How can a small helical binder cover a surface where aliphatic and aromatic side chains lie next to charged and polar ones? Nonpolar groups gain from being buried, while polar groups need partners to replace the water they lose. The site that poses this problem belongs to a phage antirepressor N-terminal domain-containing protein from Bacteroidales.

Target sequence: MIAAKINNQDLVIISENTSKLVPIKPICAALGIDFKSQYAKLKDDENLSSTMVLSTTVATDGKDREMVCLPLKYIFGWLFTINSGNVSPDAKEAILKYRMECYDVLFNHFSERSAFIEEKQKRLIEQSEIVMTAQEAFNQSKEQLKEAKKQYDAIKAIDFNQWKEEQRQLEIPFEN

Starting binder, 63 residues: DDPEAERLLRELENGEYPFAEFMERALRALPALPRYIRRENPPIEEVDEFLIRLLVAMIRFLA

Computed backbone of the complex, before any changes:
């Protein structure tokens, strides 16, 4: 998906299952910064280096390309590092502290939410099997009731003369 | 449905701010999102849309 076009660069969002990935090279080109230096900086970052993902995408020329990506939920930690030298030393320190806090909040939220969703889906699948089994048992009981009512109505409809003739044919000896 | 976070995002999308003020507003918008996620428990797609809009606003500002 192309989210925007900035300085003749397509800002691409790659969807993988429930995750969104953002290639960083087009962003570097749009901002006029060196991709290789940012890649080295990210590899040395204690918090972000583990979030980097190589993703294979189909480029507009039809070829598969490997692109260095950051997950959408983590990319802001990198973005806040760009042009940080344009602020006073006191503001720079405050921004760095707020950057780390915001990154931690987003990281913890998406990690907890992913674990929750996975666990919830597993429990729903297990419970749906229980529901299906109970439904089959109900259906079987319903058919048994229908058959029992059918036999009750058949017995109720038996005429005395029919019953007496059936006893004579069977020659049951306890009455005449 | 989270009016504080949405307002902050719209201000960033439309704003003409100095660098320090833009960054301060962006840093305020991010914490507002976790609070509304916990209260509203929105679909992941709504959270992703908010984050994509914030990403675009930041890149346009930095460019």
């Amino acid at each position: 998906m192309i989210a925007a076009k900035i300085n003749n660069q397509d800002l691409v969002i790659i969807s993988e299952n429930t995750s969104k990935l953002v290639p960083i090279k087009p962003i570097c080109a749009a901002l006029g910064i060196d991709f290789k230096s940012q890649y080295a900086k990210l590899k040395d970052d204690e918090n972000l280096s583990s979030t980097m993902v190589l993703s294979t995408t189909v480029a507009t020329d039809g070829k598969d390309r490997e692109m260095v990506c950051l997950p959408l939920k983590y990319i802001f930690g990198w973005l806040f590092t760009i042009n940080s030298g344009n602020v006073s030393p006191d503001a720079k320190e405050a921004i760095l502290k707020y950057r780390m806090e915001c990154y931690d909040v987003l990281f913890n939220h998406f990690s907890e939410r992913s674990a929750f969703i996975e666990e919830k889906q597993k429990r729903l699948i297990e419970q749906s099997e229980i529901v299906m089994t109970a439904q089959e048992a109900f259906n079987q009981s319903k058919e048994q009731l229908k058959e029992a009512k059918k036999q009750y109505d058949a017995i109720k409809a038996i005429d005395f003369n029919q019953w007496k003739e059936e006893q004579r044919q069977l020659e049951i000896p306890f009455e005449n | 449905d989270d009016p504080e976070a949405e307002r902050l995002l719209r201000e960033l999308e439309n704003g003409e701010y100095p660098f320090a003020e833009f960054m301060e507003r962006a840093l305020r918008a991010l914490p507002a999102l976790p609070r509304y996620i916990r209260r509203e428990n929105p679909p992941i797609e709504e959270v992703d849309e908010f984050l994509i809009r914030l990403l675009v606003a930041m890149i346009r500002f930095l460019a």

Each candidate carries swaps made in the incumbent, the best binder so far. All structures and outcomes come from computation, and none from experiment.

## Positions 23, 59 and 63

What follows from swapping M to F at position 23, I to M at position 59 and A to I at position 63?

The combination is predicted to weaken binding. In the incumbent, M23 on helix 2 meets target F80, I59 on helix 3 sits against target I6, L11 and I27, and terminal A63 only grazes the surface. The candidate has no reliable pose, so blame cannot be assigned.

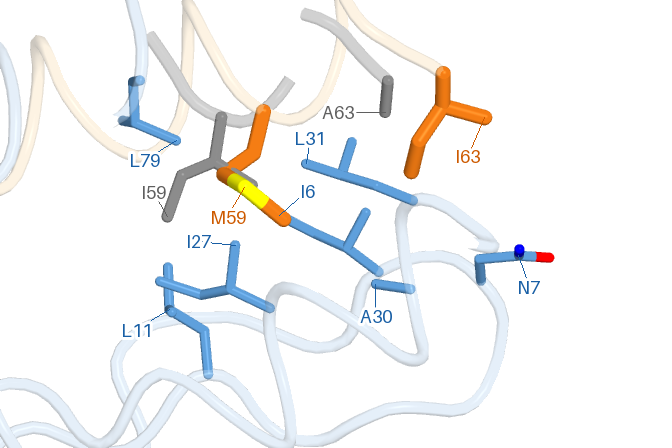
The swaps at 59 and 63 near target I6, I27 and L31, with old side chains gray, new ones orange and target residues blue. Here and below, any dashes link polar atoms that lie close in one sampled model; only those that persist from model to model count as bonds in the text.

## Positions 27, 41 and 54

How does a candidate fare with L to I at position 27, N to D at position 41 and L to F at position 54?

Predicted affinity is lower. Originally, L27 touches target F80 and I95, loop residue N41 hydrogen-bonds to target R113, and L54 rests on target F76. Branching, charge and bulk change together, and no dependable model separates their effects.

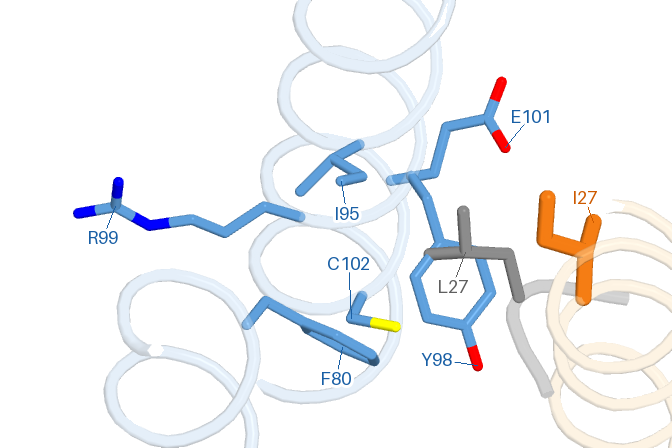
L to I at position 27, near target F80 and I95.

## Position 27

What about L to M at position 27 alone?

This is predicted to be neutral, and the incumbent stays. Methionine keeps the contacts with target F80 and I95 and also reaches Y98. An extra contact need not bring a gain.

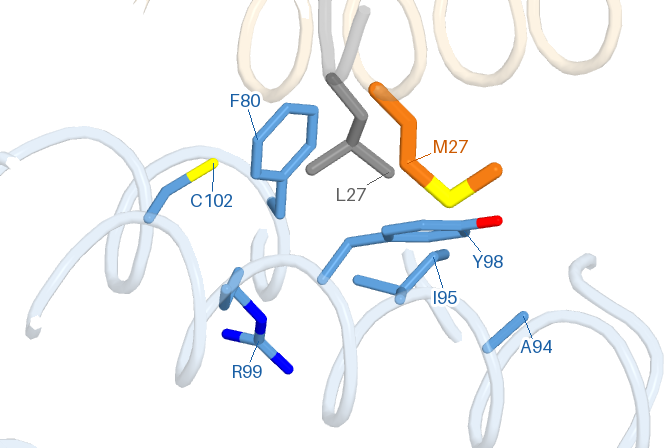
L to M at position 27, with target F80, I95 and Y98.

## Position 44

What does I to R at position 44 do to helix 3's hold on the target?

Predicted affinity is about the same, so isoleucine remains. Where isoleucine leans on target R113, arginine lies against target T18 and F110 and hydrogen-bonds to S114 and the T18 backbone. Losses may offset these gains, as binder N41 and L51 let go of target R113 and K73, respectively.

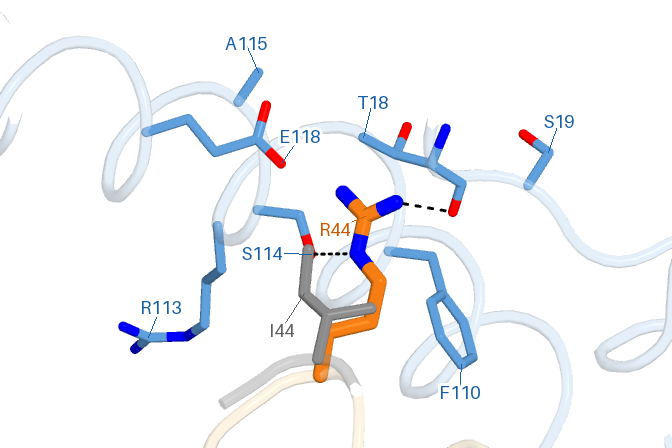
I to R at position 44, among target T18, F110, R113 and S114.

## Position 55

How does the interface respond to L to G at position 55?

The swap is predicted to be deleterious. Leucine nestles among target L11, V22, I75 and F76. The candidate cannot be placed with confidence, but glycine would plausibly leave a cavity and loosen helix 3.

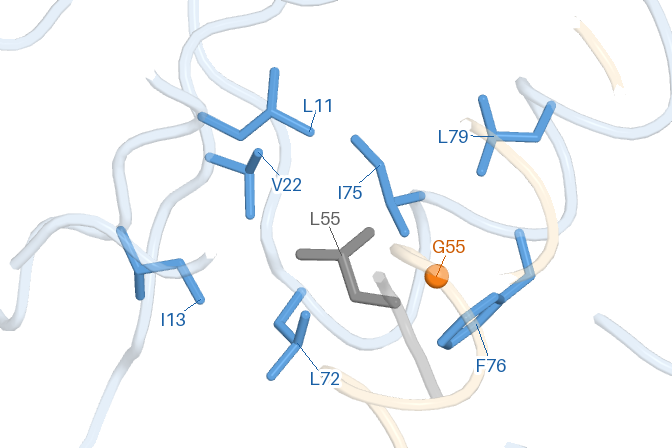
L to G at position 55, with target L11, V22, I75 and F76.

## Position 19

Does F to L at position 19 make a difference?

It is predicted to be harmless, though it is not kept. Phenylalanine on helix 2 touches target N83, N86 and V87. Leucine finds no lasting partner, and binder N41 loses its hydrogen bond to target R113. The contacts do not explain why this costs so little.

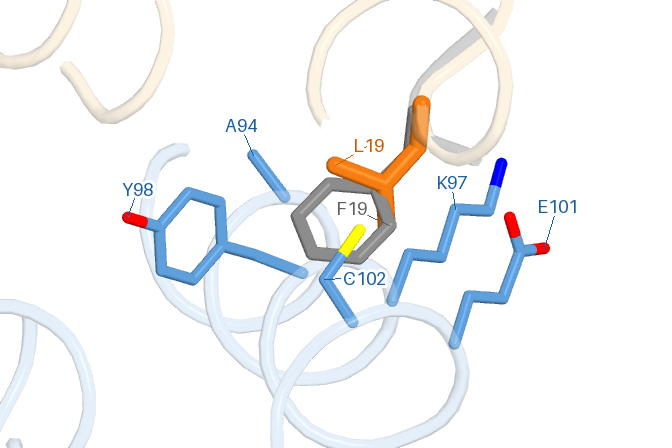
F to L at position 19, with the old binder laid onto the new pose and target A94, K97 and Y98 drawn.

## Position 34

What is the effect of P to Y at position 34?

It is predicted to strengthen binding, and this candidate becomes the incumbent. Proline touches only target V105, whereas tyrosine spreads across Y98, C102, V105 and L106. The ring probably buries more nonpolar surface, and removing proline may also steady helix 2.

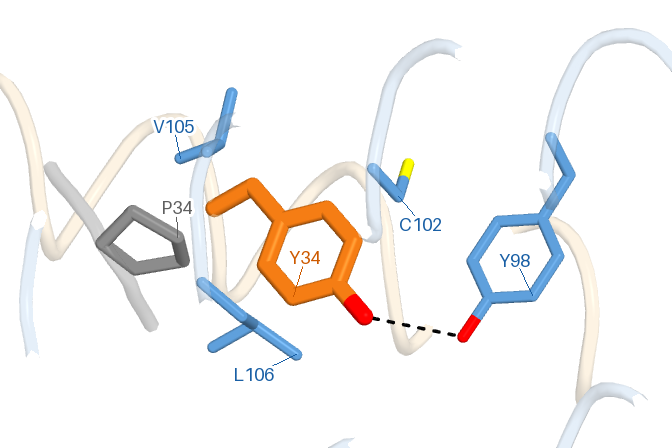
P to Y at position 34, with target Y98, C102, V105 and L106.

## Position 58

With Y34 in the binder, what comes of M to K at position 58?

Predicted affinity is far lower. Methionine sits against target F76, L79 and F80, a wholly hydrophobic patch. No trustworthy pose emerges for lysine, which is similarly long but would presumably have to bury an unpaired charge.

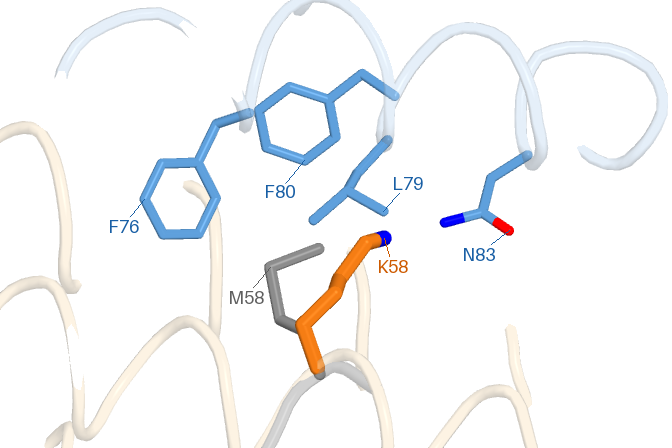
M to K at position 58, near target F76, L79 and F80.

## Position 48

What happens when D to N at position 48 removes a charge?

The swap is predicted to be neutral, so aspartate stays. Its salt bridge to target K20 gives way to a simple contact, while packing against target L72 and F110 persists. The ion pair seems to add little, perhaps because water competes for both charges.

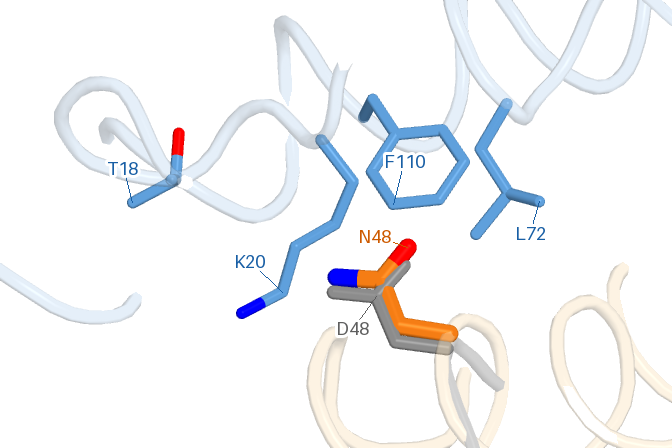
D to N at position 48, with target K20, L72 and F110.

## Positions 30, 48 and 59

Where do L to V at position 30, D to E at position 48 and I to R at position 59 lead?

Together they are predicted to be very harmful. In the incumbent, L30 meets target F76, F80 and Y98, D48 pairs with target K20, and I59 faces an aliphatic cluster. Arginine in that cluster is a reasonable suspect, but the pose is uncertain and no swap is isolated.

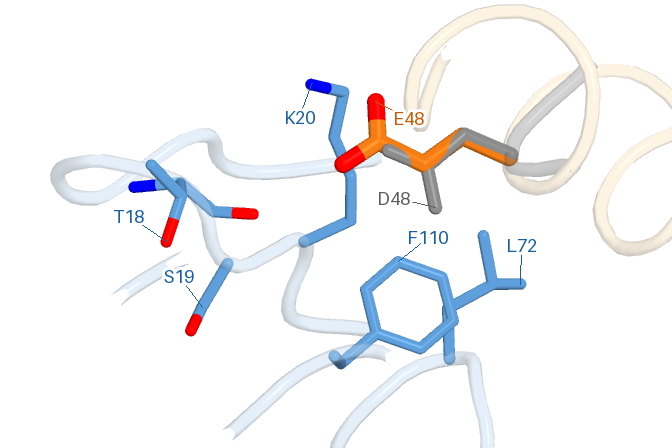
D to E at position 48 near target K20 and L72, with the candidate laid onto the incumbent's pose.

## Position 44 with an acid

How does I to E at position 44 compare?

Predicted affinity hardly moves, and the swap is set aside. Glutamate touches target F110 and R113 as isoleucine now does, possibly through its methylene groups. Elsewhere, binder L30 trades target Y98 for C102, and binder R38 and N41 lose hold of target V105 and H109, respectively.

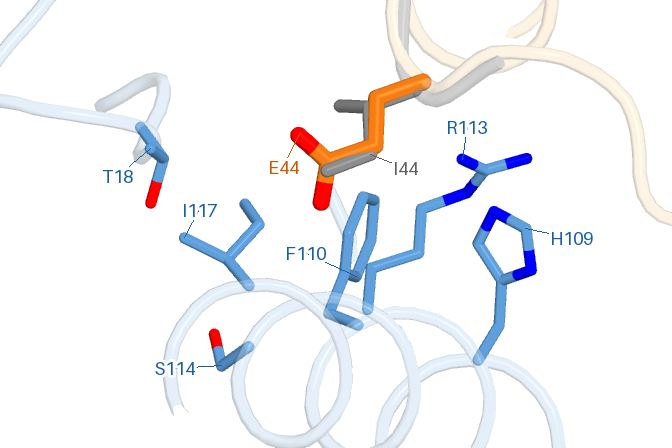
I to E at position 44, beside target F110 and R113.

## Positions 26, 34 and 37

What results from A to Q at position 26, Y to F at position 34 and I to F at position 37?

The set is predicted to weaken binding greatly. Locally little changes: Q26 keeps target F80 and adds a backbone hydrogen bond with target Y98, F34 loses only target Y98, and F37 still meets target H109. However, binder M23 and L27 both leave target F80, and L27 also leaves target I95. This part of helix 2 may be unseated, outweighing new contacts by binder L30 and L51.

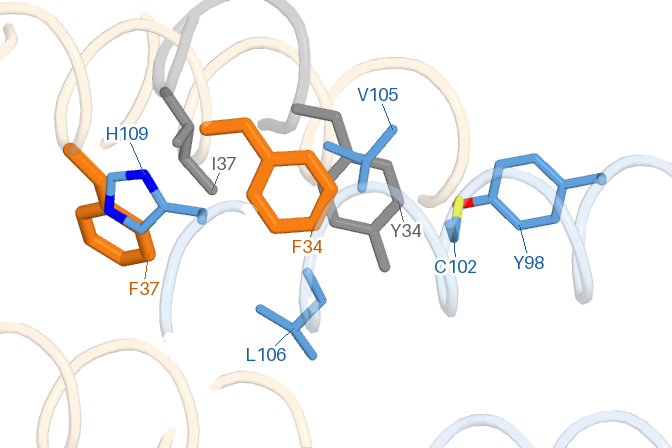
Y to F at position 34 and I to F at position 37, with target Y98, V105 and H109.

## Positions 19, 20 and 59

And what of F to Y at position 19, A to E at position 20 and I to V at position 59?

These are predicted to be beneficial, and all three join the incumbent. Y19 retains target N83 and V87, drops N86 and hydrogen-bonds to the target's I82 backbone. E20 brushes target S88 where alanine had no steady partner, and V59 keeps isoleucine's contacts. The new hydrogen bond could explain the gain, but it is not tested alone.

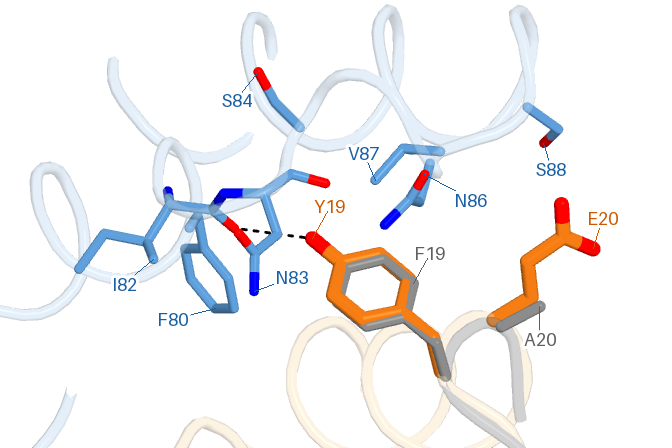
F to Y at position 19 and A to E at position 20, near target I82, N83, V87 and S88.

## Position 62

How does L to W at position 62 suit the end of helix 3?

It is predicted to be harmful. Tryptophan keeps leucine's contacts with target L31 and I82 and adds N83, but binder L55 loses target L72. The bulky ring may nudge the helix out of place.

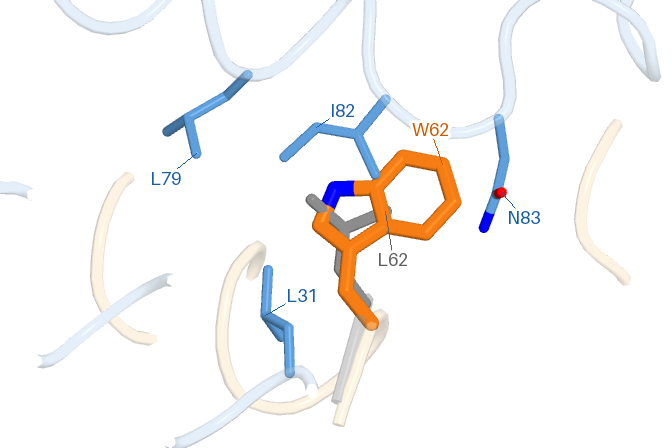
L to W at position 62, with target L31, I82 and N83.

## Position 44 with an amide

What does I to N at position 44 bring?

Predicted affinity is much lower. Asparagine loses target F110 and R113, binder I37 and N41 part from target H109, and binder D48 leaves target L72. Since arginine and glutamate are tolerated in earlier candidates, a short nonpolar reach seems a likelier cause than polarity alone.

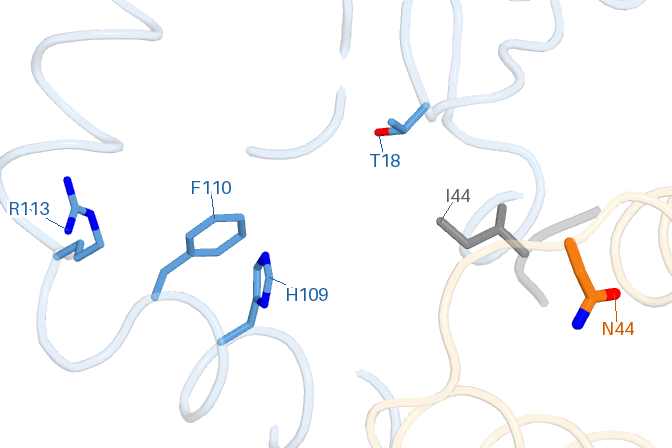
I to N at position 44, near target H109, F110 and R113.

## Positions 19, 30 and 54

How do Y to L at position 19, L to W at position 30 and L to E at position 54 act together?

They are predicted to be strongly deleterious. In the incumbent, Y19 hydrogen-bonds to the target's I82 backbone, while L30 and L54 both rest on target F76. Losing that bond, adding bulk and burying a charge could each contribute, but the candidate's placement is too uncertain to tell.

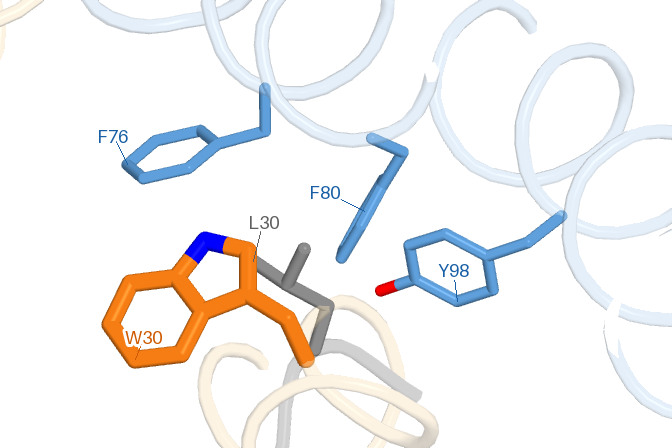
L to W at position 30 near target F76, F80 and Y98, with the candidate laid onto the incumbent's pose.

## Position 51

Does L to V at position 51 change anything?

It is predicted to weaken binding. Valine holds target L72 and F76 but no longer reaches K73. On helix 2, E20 gains target A91, while L27 loses target A94, and L30 and Y34 lose target Y98. The shorter side chain may alter how both helices sit.

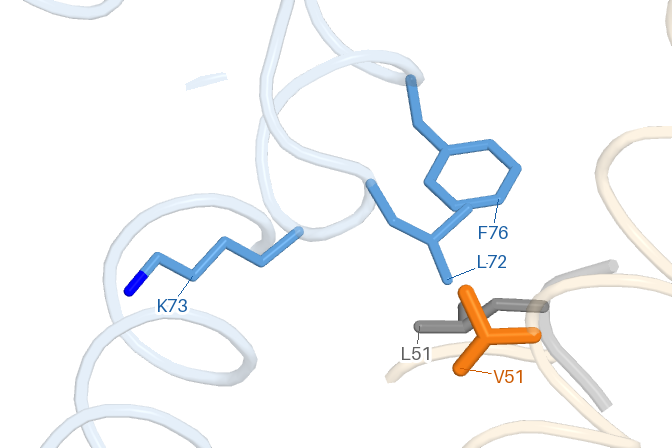
L to V at position 51, with target L72, K73 and F76.

## Position 31

What is the outcome of P to R at position 31?

The swap is predicted to be helpful and is kept. Proline has no steady partner, whereas arginine lies against target Y98. Binder Y19 adds packing and a hydrogen bond to the backbone at target S84, although L27 loses target A94, and L30 and Y34 lose target Y98. Arginine's attraction to aromatic rings and the removal of a proline from helix 2 may both contribute.

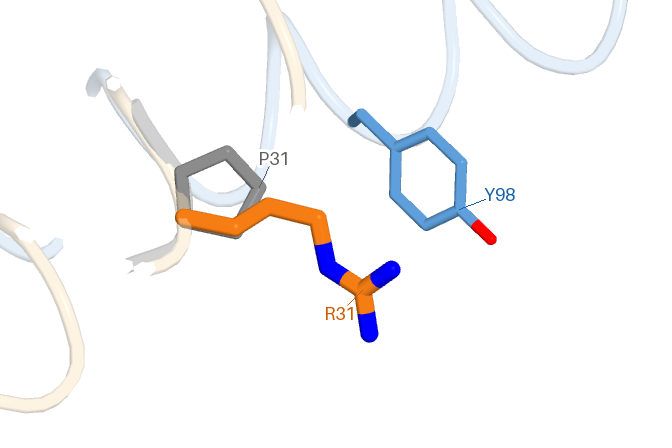
P to R at position 31, beside target Y98.

## What the predictions favor

This last candidate is the best overall, with predicted affinity far higher than at the start. It carries Y19, E20, R31, Y34 and V59.

Final binder: DDPEAERLLRELENGEYPYEEFMERALRALRALYRYIRRENPPIEEVDEFLIRLLVAMVRFLA

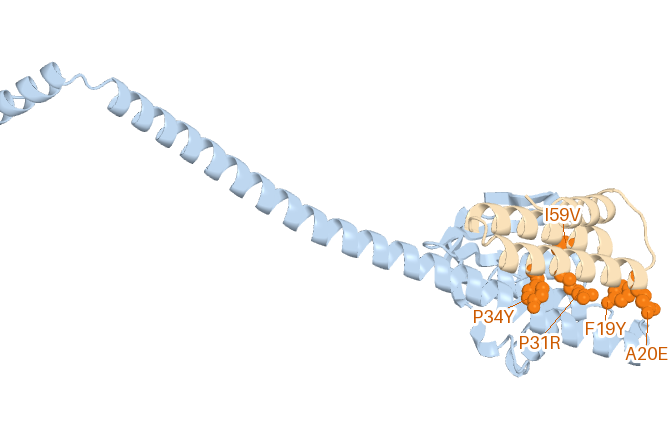
The final complex, with the target pale blue, the binder pale orange and side chains that differ from the start as orange spheres.

The predictions favor two helices laying nonpolar faces around target F76 and F80. Helix 3 supplies L51, L55 and M58 at the center, with valine or isoleucine at 59 and leucine rather than tryptophan at 62. Helix 2 covers target F80 with M23, A26, L27 and L30.

Further along helix 2, the models prefer arginine at 31 and tyrosine at 34 to proline, facing target Y98 and V105. Binder Y19 offers hydrogen bonds to the target backbone, though its predicted benefit is seen only alongside E20 and V59. Position 48 can do without its charge, and position 44 accepts isoleucine, arginine or glutamate, each able to reach target F110.

The predictions argue against shrinking binder L51 or L55, putting asparagine at 44, and placing charge against the hydrophobic center, most clearly at 58.